The target was lactoylglutathione lyase from Gammaproteobacteria.

Target sequence: MSITKIHHINFLVKDLDQGIEQYKKLLGTRDFIVDALPGRGVKTARTRVGESWLVLIQPVDMSGIPGQHLEQHGEGFFLISYGVDDLATAAEQVIANGSEMTSAESRKGLENWQVWDITMEDTFGAQIQLCEERD

Starting minibinder sequence: SNYSPEMKEFLKTPDAKPIKYILQQFAYKLRRELRKADKNNEKEIARLKSKIKMVKSILSIFY

Predicted complex (target, then binder):
């Protein structure tokens, strides 16, 4: 497995504008890139933190996984995603280490991100994810 | 553990420090909210405690 960075860390918020303002207080003044993703039932705002992205997610379709997490666990930390150079190879190593992927195939994330979540037992609803940029 | 050795070792590098900082600050915020919560609001207290456990679970992989 060739981990290149912590690619992104995602936090759920009930209101994206309020979330942006709250996280600016934590991190200092910075620009957020805002995207509405109606096909995925979310609005997002992201900013760079070192070599990583911090991503705020406002679920708008409450039936999806982020919406269910927000309902069950409230606002805040949702997932951490490890950047890898080869997603298939990294997933094979996860399986070899005795874990499972949550789905048979990876999926598209934001931009050119290809993501694949790891089945977790002891995270209290948080997710661990692998991410490869496909450019 | 569901974390590979490589994942655990990467979190100990300097590149992970900003992310560790964010998670630590979020844990402090949650603990302050728990201290200020209405003690009769059992549902909110349970949700805060659960989120604190989740953040601590993730932070433990940095050590």
């Amino acid at each position: 497995m060739s981990i290149t960075k912590i690619h992104h860390i995602n936090f759920l918020v009930k209101d994206l504008d309020q979330g942006i303002e709250q996280y600016k207080k934590l991190l200092g003044t910075r620009d957020f890139i805002v995207d509405a993703l109606p096909g995925r039932g979310v609005k997002t705002a992201r900013t760079r933190v070192g070599e990583s992205w911090l991503v705020l997610i406002q679920p708008v379709d409450m039936s999806g996984i982020p919406g269910q997490h927000l309902e069950q666990h409230g606002e805040g930390f949702f997932l951490i995603s490890y950047g890898v150079d080869d997603l298939a190879t990294a997933a094979e190593q996860v399986i070899a280490n005795g874990s499972e992927m949550t789905s048979a195939e990876s999926r598209k994330g934001l931009e050119n991100w290809q993501v694949w979540d790891i089945t977790m037992e002891d995270t209290f609803g948080a997710q661990i994810q692998l991410c490869e940029e496909r450019d | 553990s569901n974390y590979s050795p490589e994942m655990k070792e990467f979190l100990k590098t300097p590149d992970a420090k900003p992310i560790k900082y964010i998670l630590q600050q979020f844990a402090y915020k949650l603990r302050r909210e728990l201290r200020k919560a209405d003690k009769n609001n059992e549902k909110e207290i349970a949700r805060l405690k659960s989120k604190i456990k989740m953040v601590k679970s993730i932070l433990s992989i940095f050590y």

Every structure and every effect on binding described here was predicted by computation rather than measured.

The first variant put asparagine in place of Glu6, in the binder's first helix, and predicted affinity decreased sharply. Glu6 had rested against target Met1 and Ile3 and hydrogen-bonded to the Ile3 backbone. Asparagine may have been too short to do the same, although the variant could not be placed reliably on the target. The starting sequence remained the working design.

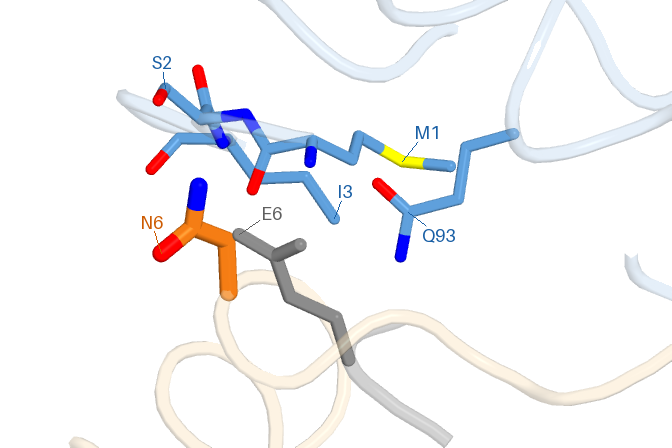
Asparagine (orange) in place of binder Glu6 (gray), overlaid on the starting pose, with target Met1, Ser2 and Ile3 in blue. The close-ups each come from a single predicted structure, whose polar contacts are dashed; some don't hold up in repeat predictions, and the text doesn't count them.

Tryptophan in place of Arg47, in the binder's third helix, was predicted to diminish binding greatly. The arginine had only grazed target Gln72 through Glu75, yet no dependable complex emerged without it. A bulky ring may have suited that polar stretch less than a flexible, positive side chain.

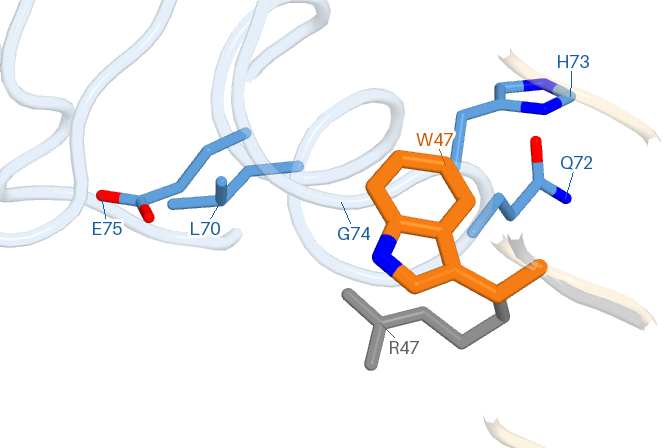
Tryptophan in place of binder Arg47, overlaid on the starting pose near target Gln72, His73 and Glu75.

Glutamine in place of binder Glu6, glycine in place of Lys51, tryptophan in place of Lys53 and glutamine in place of Ile58 were together expected to reduce affinity severely. In the third helix, Lys51 had touched target His73, Lys53 target Phe124, and Ile58 target Phe77 and Ala126. The new contacts were uncertain. Losing Glu6, loosening a helix with glycine or making a nonpolar contact polar could each have contributed.

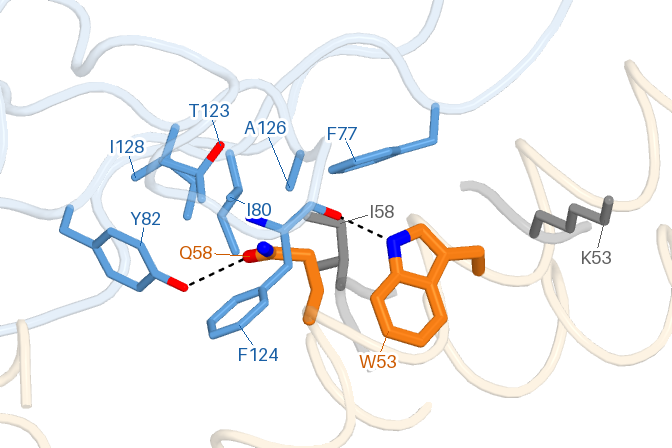
Glutamine in place of binder Ile58 and tryptophan in place of Lys53, with target Phe77, Phe124 and Ala126.

With aspartate in place of Ser4, in the binder's opening loop, predicted affinity decreased steeply. Serine had merely brushed target Met1 and Asn97, and the variant had no trustworthy placement, so the contacts did not explain the loss.

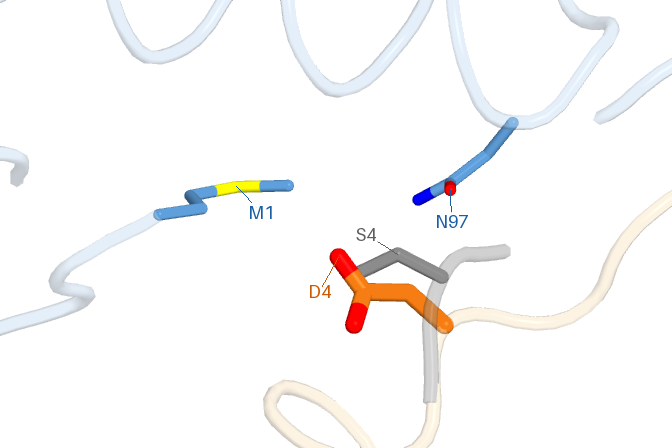
Aspartate in place of binder Ser4, with target Met1 and Asn97.

Aspartate in place of binder Glu6 was predicted to be harmful and left the binding geometry unresolved. It kept the charge but shortened the side chain that had met target Met1 and Ile3. Taken with the asparagine variant, this suggested that reach mattered here in the starting design.

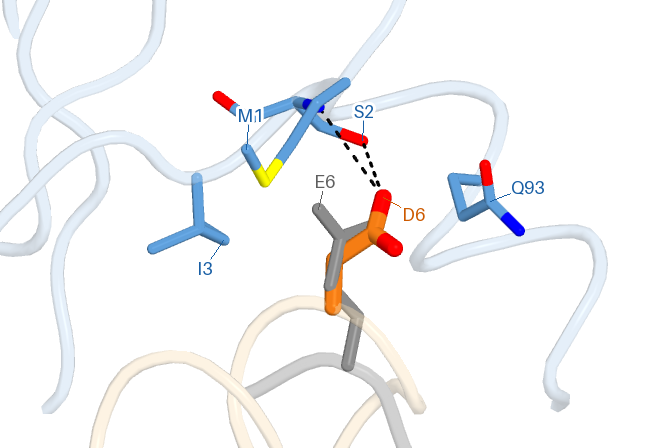
Aspartate in place of binder Glu6, with target Met1, Ser2 and Ile3.

The next variant carried phenylalanine in place of binder Tyr3, proline in place of Ser4, phenylalanine in place of Met7 and isoleucine in place of Met54. It was predicted to diminish binding sharply. Tyr3 had contacted target Ile128, Met7 had met target Met1, Ile3 and Tyr82, and Met54 had lain against target Phe77, Phe124 and Ala126. With four edits and no reliable complex, the loss could not be assigned to any one.

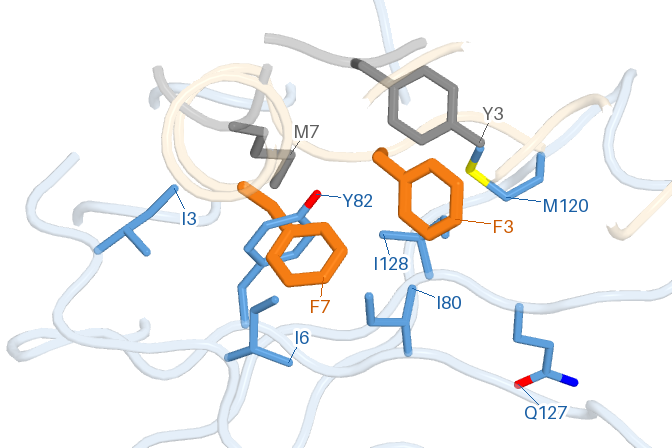
Phenylalanine in place of both binder Met7 and Tyr3, overlaid on the starting pose near target Ile3, Tyr82 and Ile128.

Glutamine in place of binder Asn2, glutamate in place of Ser4 and glutamate in place of Ile19 were predicted to be very harmful. Asn2 had hydrogen-bonded to the backbone of target Thr119, while Ile19, in the second helix, had nestled against target Ile6, Ile9 and Ser52. The new arrangement was unclear, but the cost of burying a charge between isoleucines was a plausible contributor.

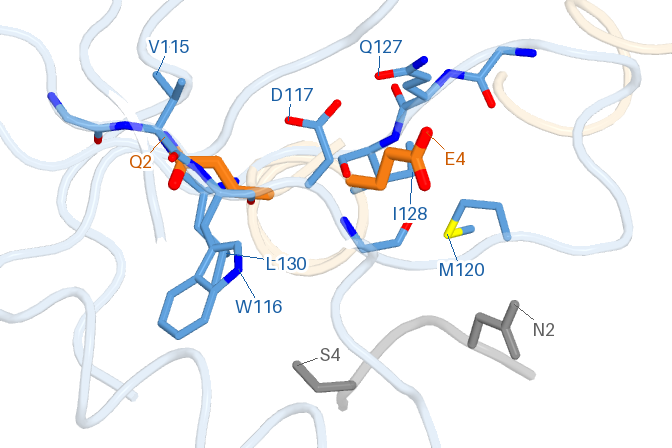
Glutamine in place of binder Asn2 and glutamate in place of Ser4, overlaid on the starting pose near target Met120 and Ile128.

Another variant combined glutamine in place of binder Pro5, tyrosine in place of Ile19, asparagine in place of Leu23 and valine in place of Phe26. Predicted affinity decreased greatly, and no settled binding mode appeared. Pro5 had lacked a lasting contact, but Leu23 had touched target Ile9 and Phe77, and Phe26 had covered target Phe11, Gly76 and Phe77. Changing size or polarity at three positions on one helical face probably spoiled its hydrophobic fit.

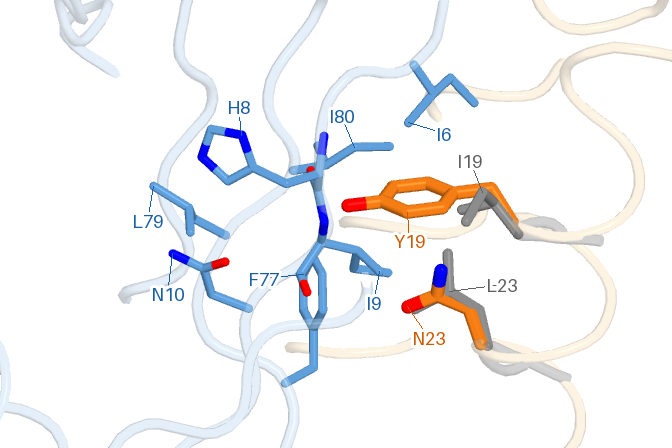
Tyrosine in place of binder Ile19 and asparagine in place of Leu23, overlaid on the starting pose near target Ile6, Ile9 and Phe77.

Valine in place of binder Met7, phenylalanine in place of Leu23 and lysine in place of Phe26 were expected to reduce affinity drastically. The new contacts could not be established. Valine offered less reach toward target Tyr82, the added ring might have crowded target Ile9, and lysine brought charge to a position beside target Phe11 and Phe77. None of these possible causes was isolated.

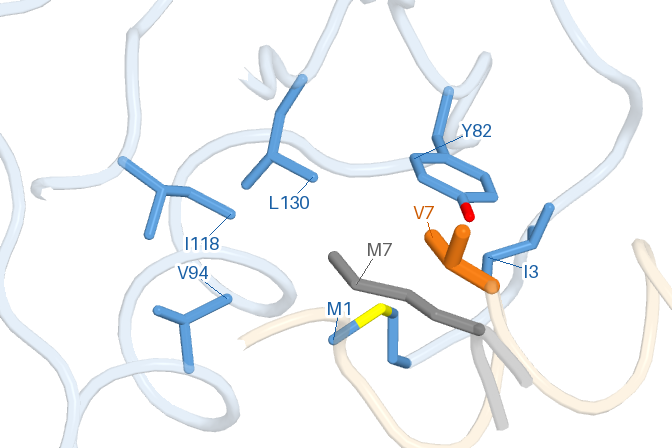
Valine in place of binder Met7, overlaid on the starting pose near target Met1, Ile3 and Tyr82.

Tyrosine in place of binder Asn2 was predicted to diminish binding. The larger side chain may have disturbed the hydrogen bond to target Thr119 and the contact with target Met120, though the modelled complex was too uncertain to tell. The working design was still the starting sequence.

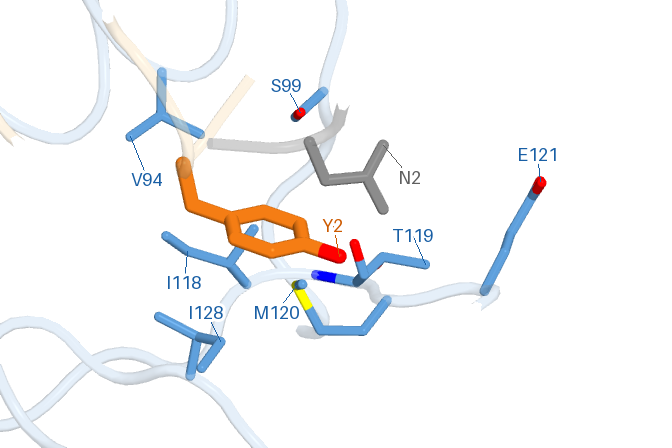
Tyrosine in place of binder Asn2, overlaid on the starting pose near target Thr119 and Met120.

Tryptophan in place of Phe10, in the binder's first helix, was predicted to boost binding greatly. Phenylalanine had lain along target Ile3, Thr4, Lys5 and Ile6. Tryptophan kept the Lys5 and Ile6 contacts and hydrogen-bonded to target Glu51. Its ring NH, a donor that phenylalanine lacks, probably suited this meeting of nonpolar surface and acidic side chain.

The binder also shifted. Its Ser4 gained a hydrogen bond to the backbone of target Ile3, Met7 reached target Lys5, and Asp15 met target Glu51, while binder Asn2 and Tyr3 let go of target Thr119, Met120 and Ile128. The benefit may therefore have come partly from the new seating. This variant became the working design.

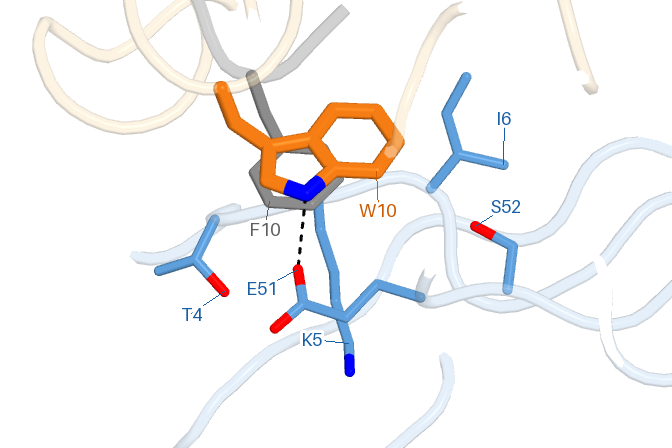
Tryptophan in place of binder Phe10, with the earlier binder overlaid on the new pose near target Lys5, Ile6 and Glu51.

Proline in place of binder Ser4, phenylalanine in place of Tyr21, histidine in place of Lys51 and valine in place of Ile58 were together expected to enhance affinity. Lys51 had hydrogen-bonded to the backbone of target His73 and Glu75. Histidine bonded to the backbone of His73 and Phe77 instead and also touched target Gly76, so its compact ring may have fitted this stretch more closely.

Pro4 gave up serine's hydrogen bond but rested on target Met1 and Ile3. Phe21 preserved the contacts with target Leu26 and Leu27, and Val58 those with target Phe77 and Ile80. Elsewhere, binder Arg47 gained packing against target Gln72, and Met54 against target His69 and His73. No single edit could be credited, and all four entered the working design.

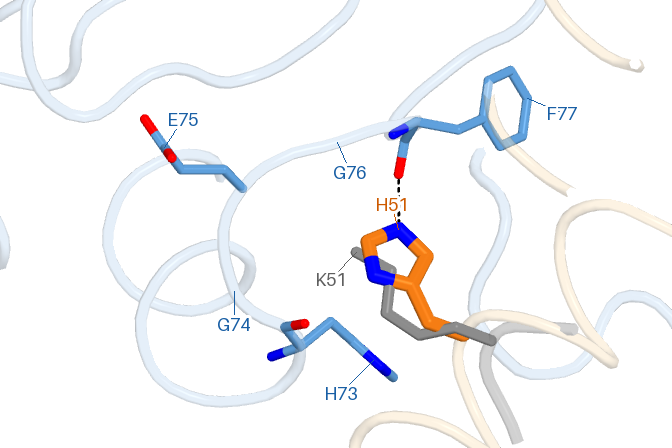
Histidine in place of binder Lys51, with target His73, Glu75, Gly76 and Phe77.

With glutamate in place of binder Asp15, serine in place of Ile19, glutamine in place of Arg47 and serine in place of Ile61, predicted affinity decreased sharply. Both isoleucines had touched target Ile6, and Arg47 had hydrogen-bonded to the backbone of target Gln72. No credible placement was found, but the serines probably removed useful hydrophobic cover, while glutamate retained the negative charge that had sat near target Glu51.

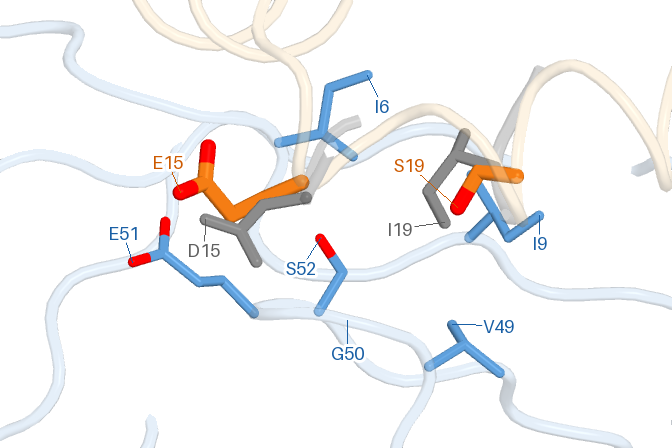
Serine in place of binder Ile19 and glutamate in place of Asp15, overlaid on the working design's pose near target Ile6, Ile9 and Glu51.

Isoleucine in place of binder Met54, this time alone, was predicted to be harmful. Methionine had spanned target His69, His73, Phe77, Phe124, Gly125 and Ala126, whereas isoleucine reached only Phe77 and Ala126. Binder Leu23, His51 and Ser57 also lost their packing against target Phe11, His73 and Phe124, respectively. The site appeared to need methionine's length and flexibility as well as its hydrophobicity, and Met54 stayed.

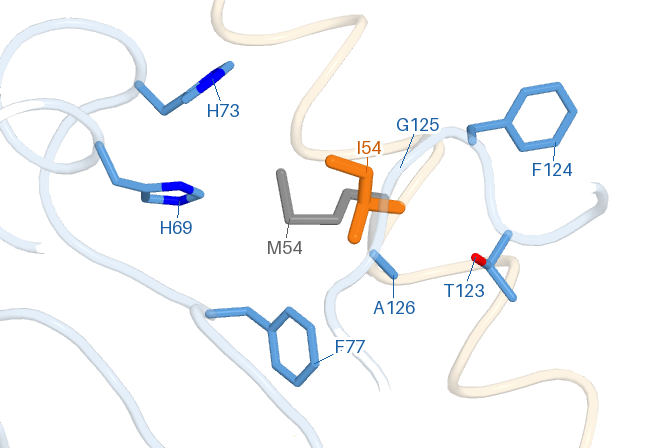
Isoleucine in place of binder Met54, with target His69, His73, Phe77, Phe124 and Ala126.

Glutamine in place of binder Asp15, tyrosine in place of Phe21, aspartate in place of Ser50 and glutamate in place of Met54 were expected to reduce affinity greatly. Ser50 had only skimmed target His73 and Phe124, and the variant's own contacts were in doubt. Placing acids in and beside methionine's largely nonpolar site may have outweighed any relief from removing the charge near target Glu51.

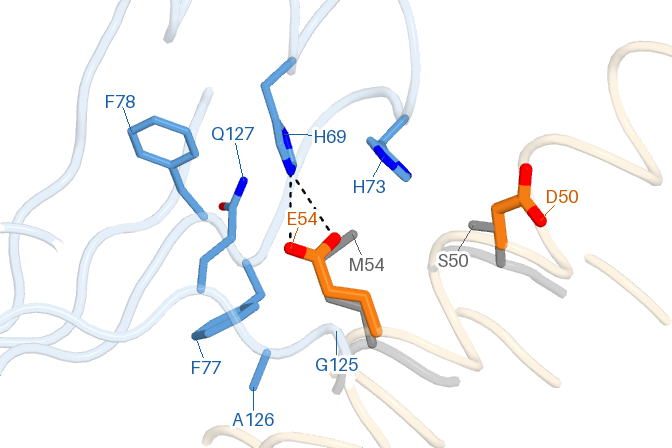
Glutamate in place of binder Met54 and aspartate in place of Ser50, with target His69, His73, Phe77 and Ala126.

Glutamate in place of binder Leu23 was predicted to diminish binding severely. Leucine had sat among target Ile9, Phe11 and Phe77, whose side chains offer a carboxylate nothing in exchange for the water it must shed. Although no reliable structure resulted, this single edit supported the inference that the position needed a nonpolar residue. The working design was unchanged.

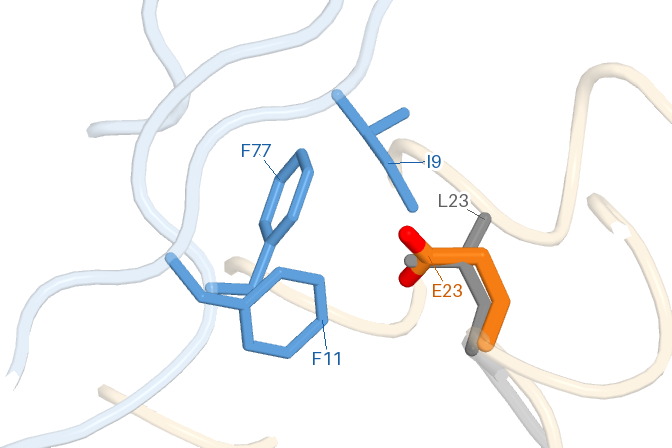
Glutamate in place of binder Leu23, overlaid on the working design's pose near target Ile9, Phe11 and Phe77.

With phenylalanine in place of binder Tyr3, phenylalanine in place of Met7 and leucine in place of Lys53, predicted affinity increased. Tyr3 had no persistent contact in the working design, whereas Phe3 lay against target Ile3 and Tyr82. Phe7 kept methionine's contacts with target Ile3, Lys5, Ile6 and Tyr82, and Leu53 kept lysine's with target Phe124. Fuller hydrophobic packing was a plausible reason, though the edits were not tested separately, and all three were carried forward.

Both phenylalanines, along with Pro4, had appeared in an earlier variant predicted to be very harmful. That one also carried Ile54 and lacked Trp10, among other differences, so its result had been a poor guide to its individual edits.

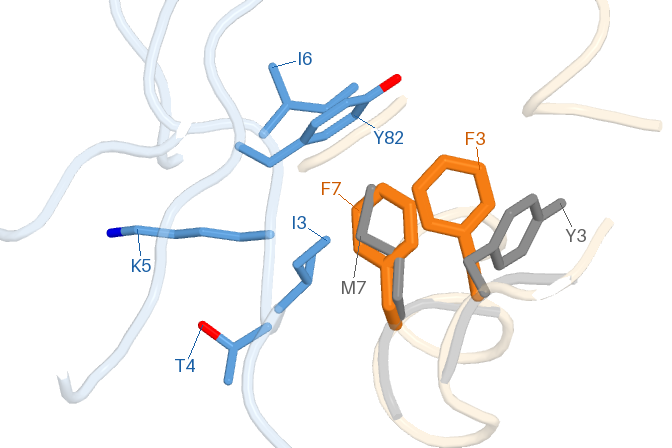
Phenylalanine in place of both binder Met7 and Tyr3, with target Ile3, Lys5, Ile6 and Tyr82.

This working design was the best overall, with a confidently modelled interface and a predicted affinity far above that of the start. It carried the new residues Phe3, Pro4, Phe7, Trp10, Phe21, His51, Leu53 and Val58.

Final sequence: SNFPPEFKEWLKTPDAKPIKFILQQFAYKLRRELRKADKNNEKEIARLKSHILMVKSVLSIFY

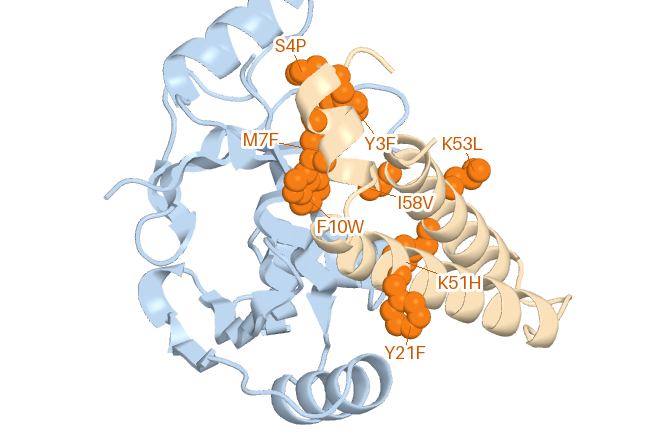
The whole final complex, with the target in pale blue, the binder in pale orange and the side chains that differ from the start as orange spheres.

Overall, the predictions favored a broad hydrophobic face with hydrogen bonds at its edges. The clearest single preference was tryptophan at binder position 10, covering target Lys5 and Ile6 while bonding to target Glu51. In the second helix, nonpolar Ile19, Ile22, Leu23 and Phe26 carried the contact with the patch around target Ile9, Phe11 and Phe77, although only Leu23 was tested alone and Ile22 was never edited. In the third helix, long, flexible Met54 was favored for bridging target His73, Phe77 and Phe124. Support came only from combined edits for phenylalanines at positions 3 and 7 against target Ile3 and Tyr82, histidine at 51 bonding to the target backbone, and nonpolar residues at 4, 21, 53 and 58.

The predictions disfavored charge at binder position 23, a shorter branched residue at 54, and combinations that put polar or charged groups at 19, 26, 54 or 58. In the starting design, before the binder shifted, they also disfavored shortening Glu6, tyrosine at 2, aspartate at 4 and tryptophan at 47, so lightly contacting positions were not necessarily free to change. Binder Asp15 remained close to the like charge of target Glu51, and a neutral residue there was never tested on its own.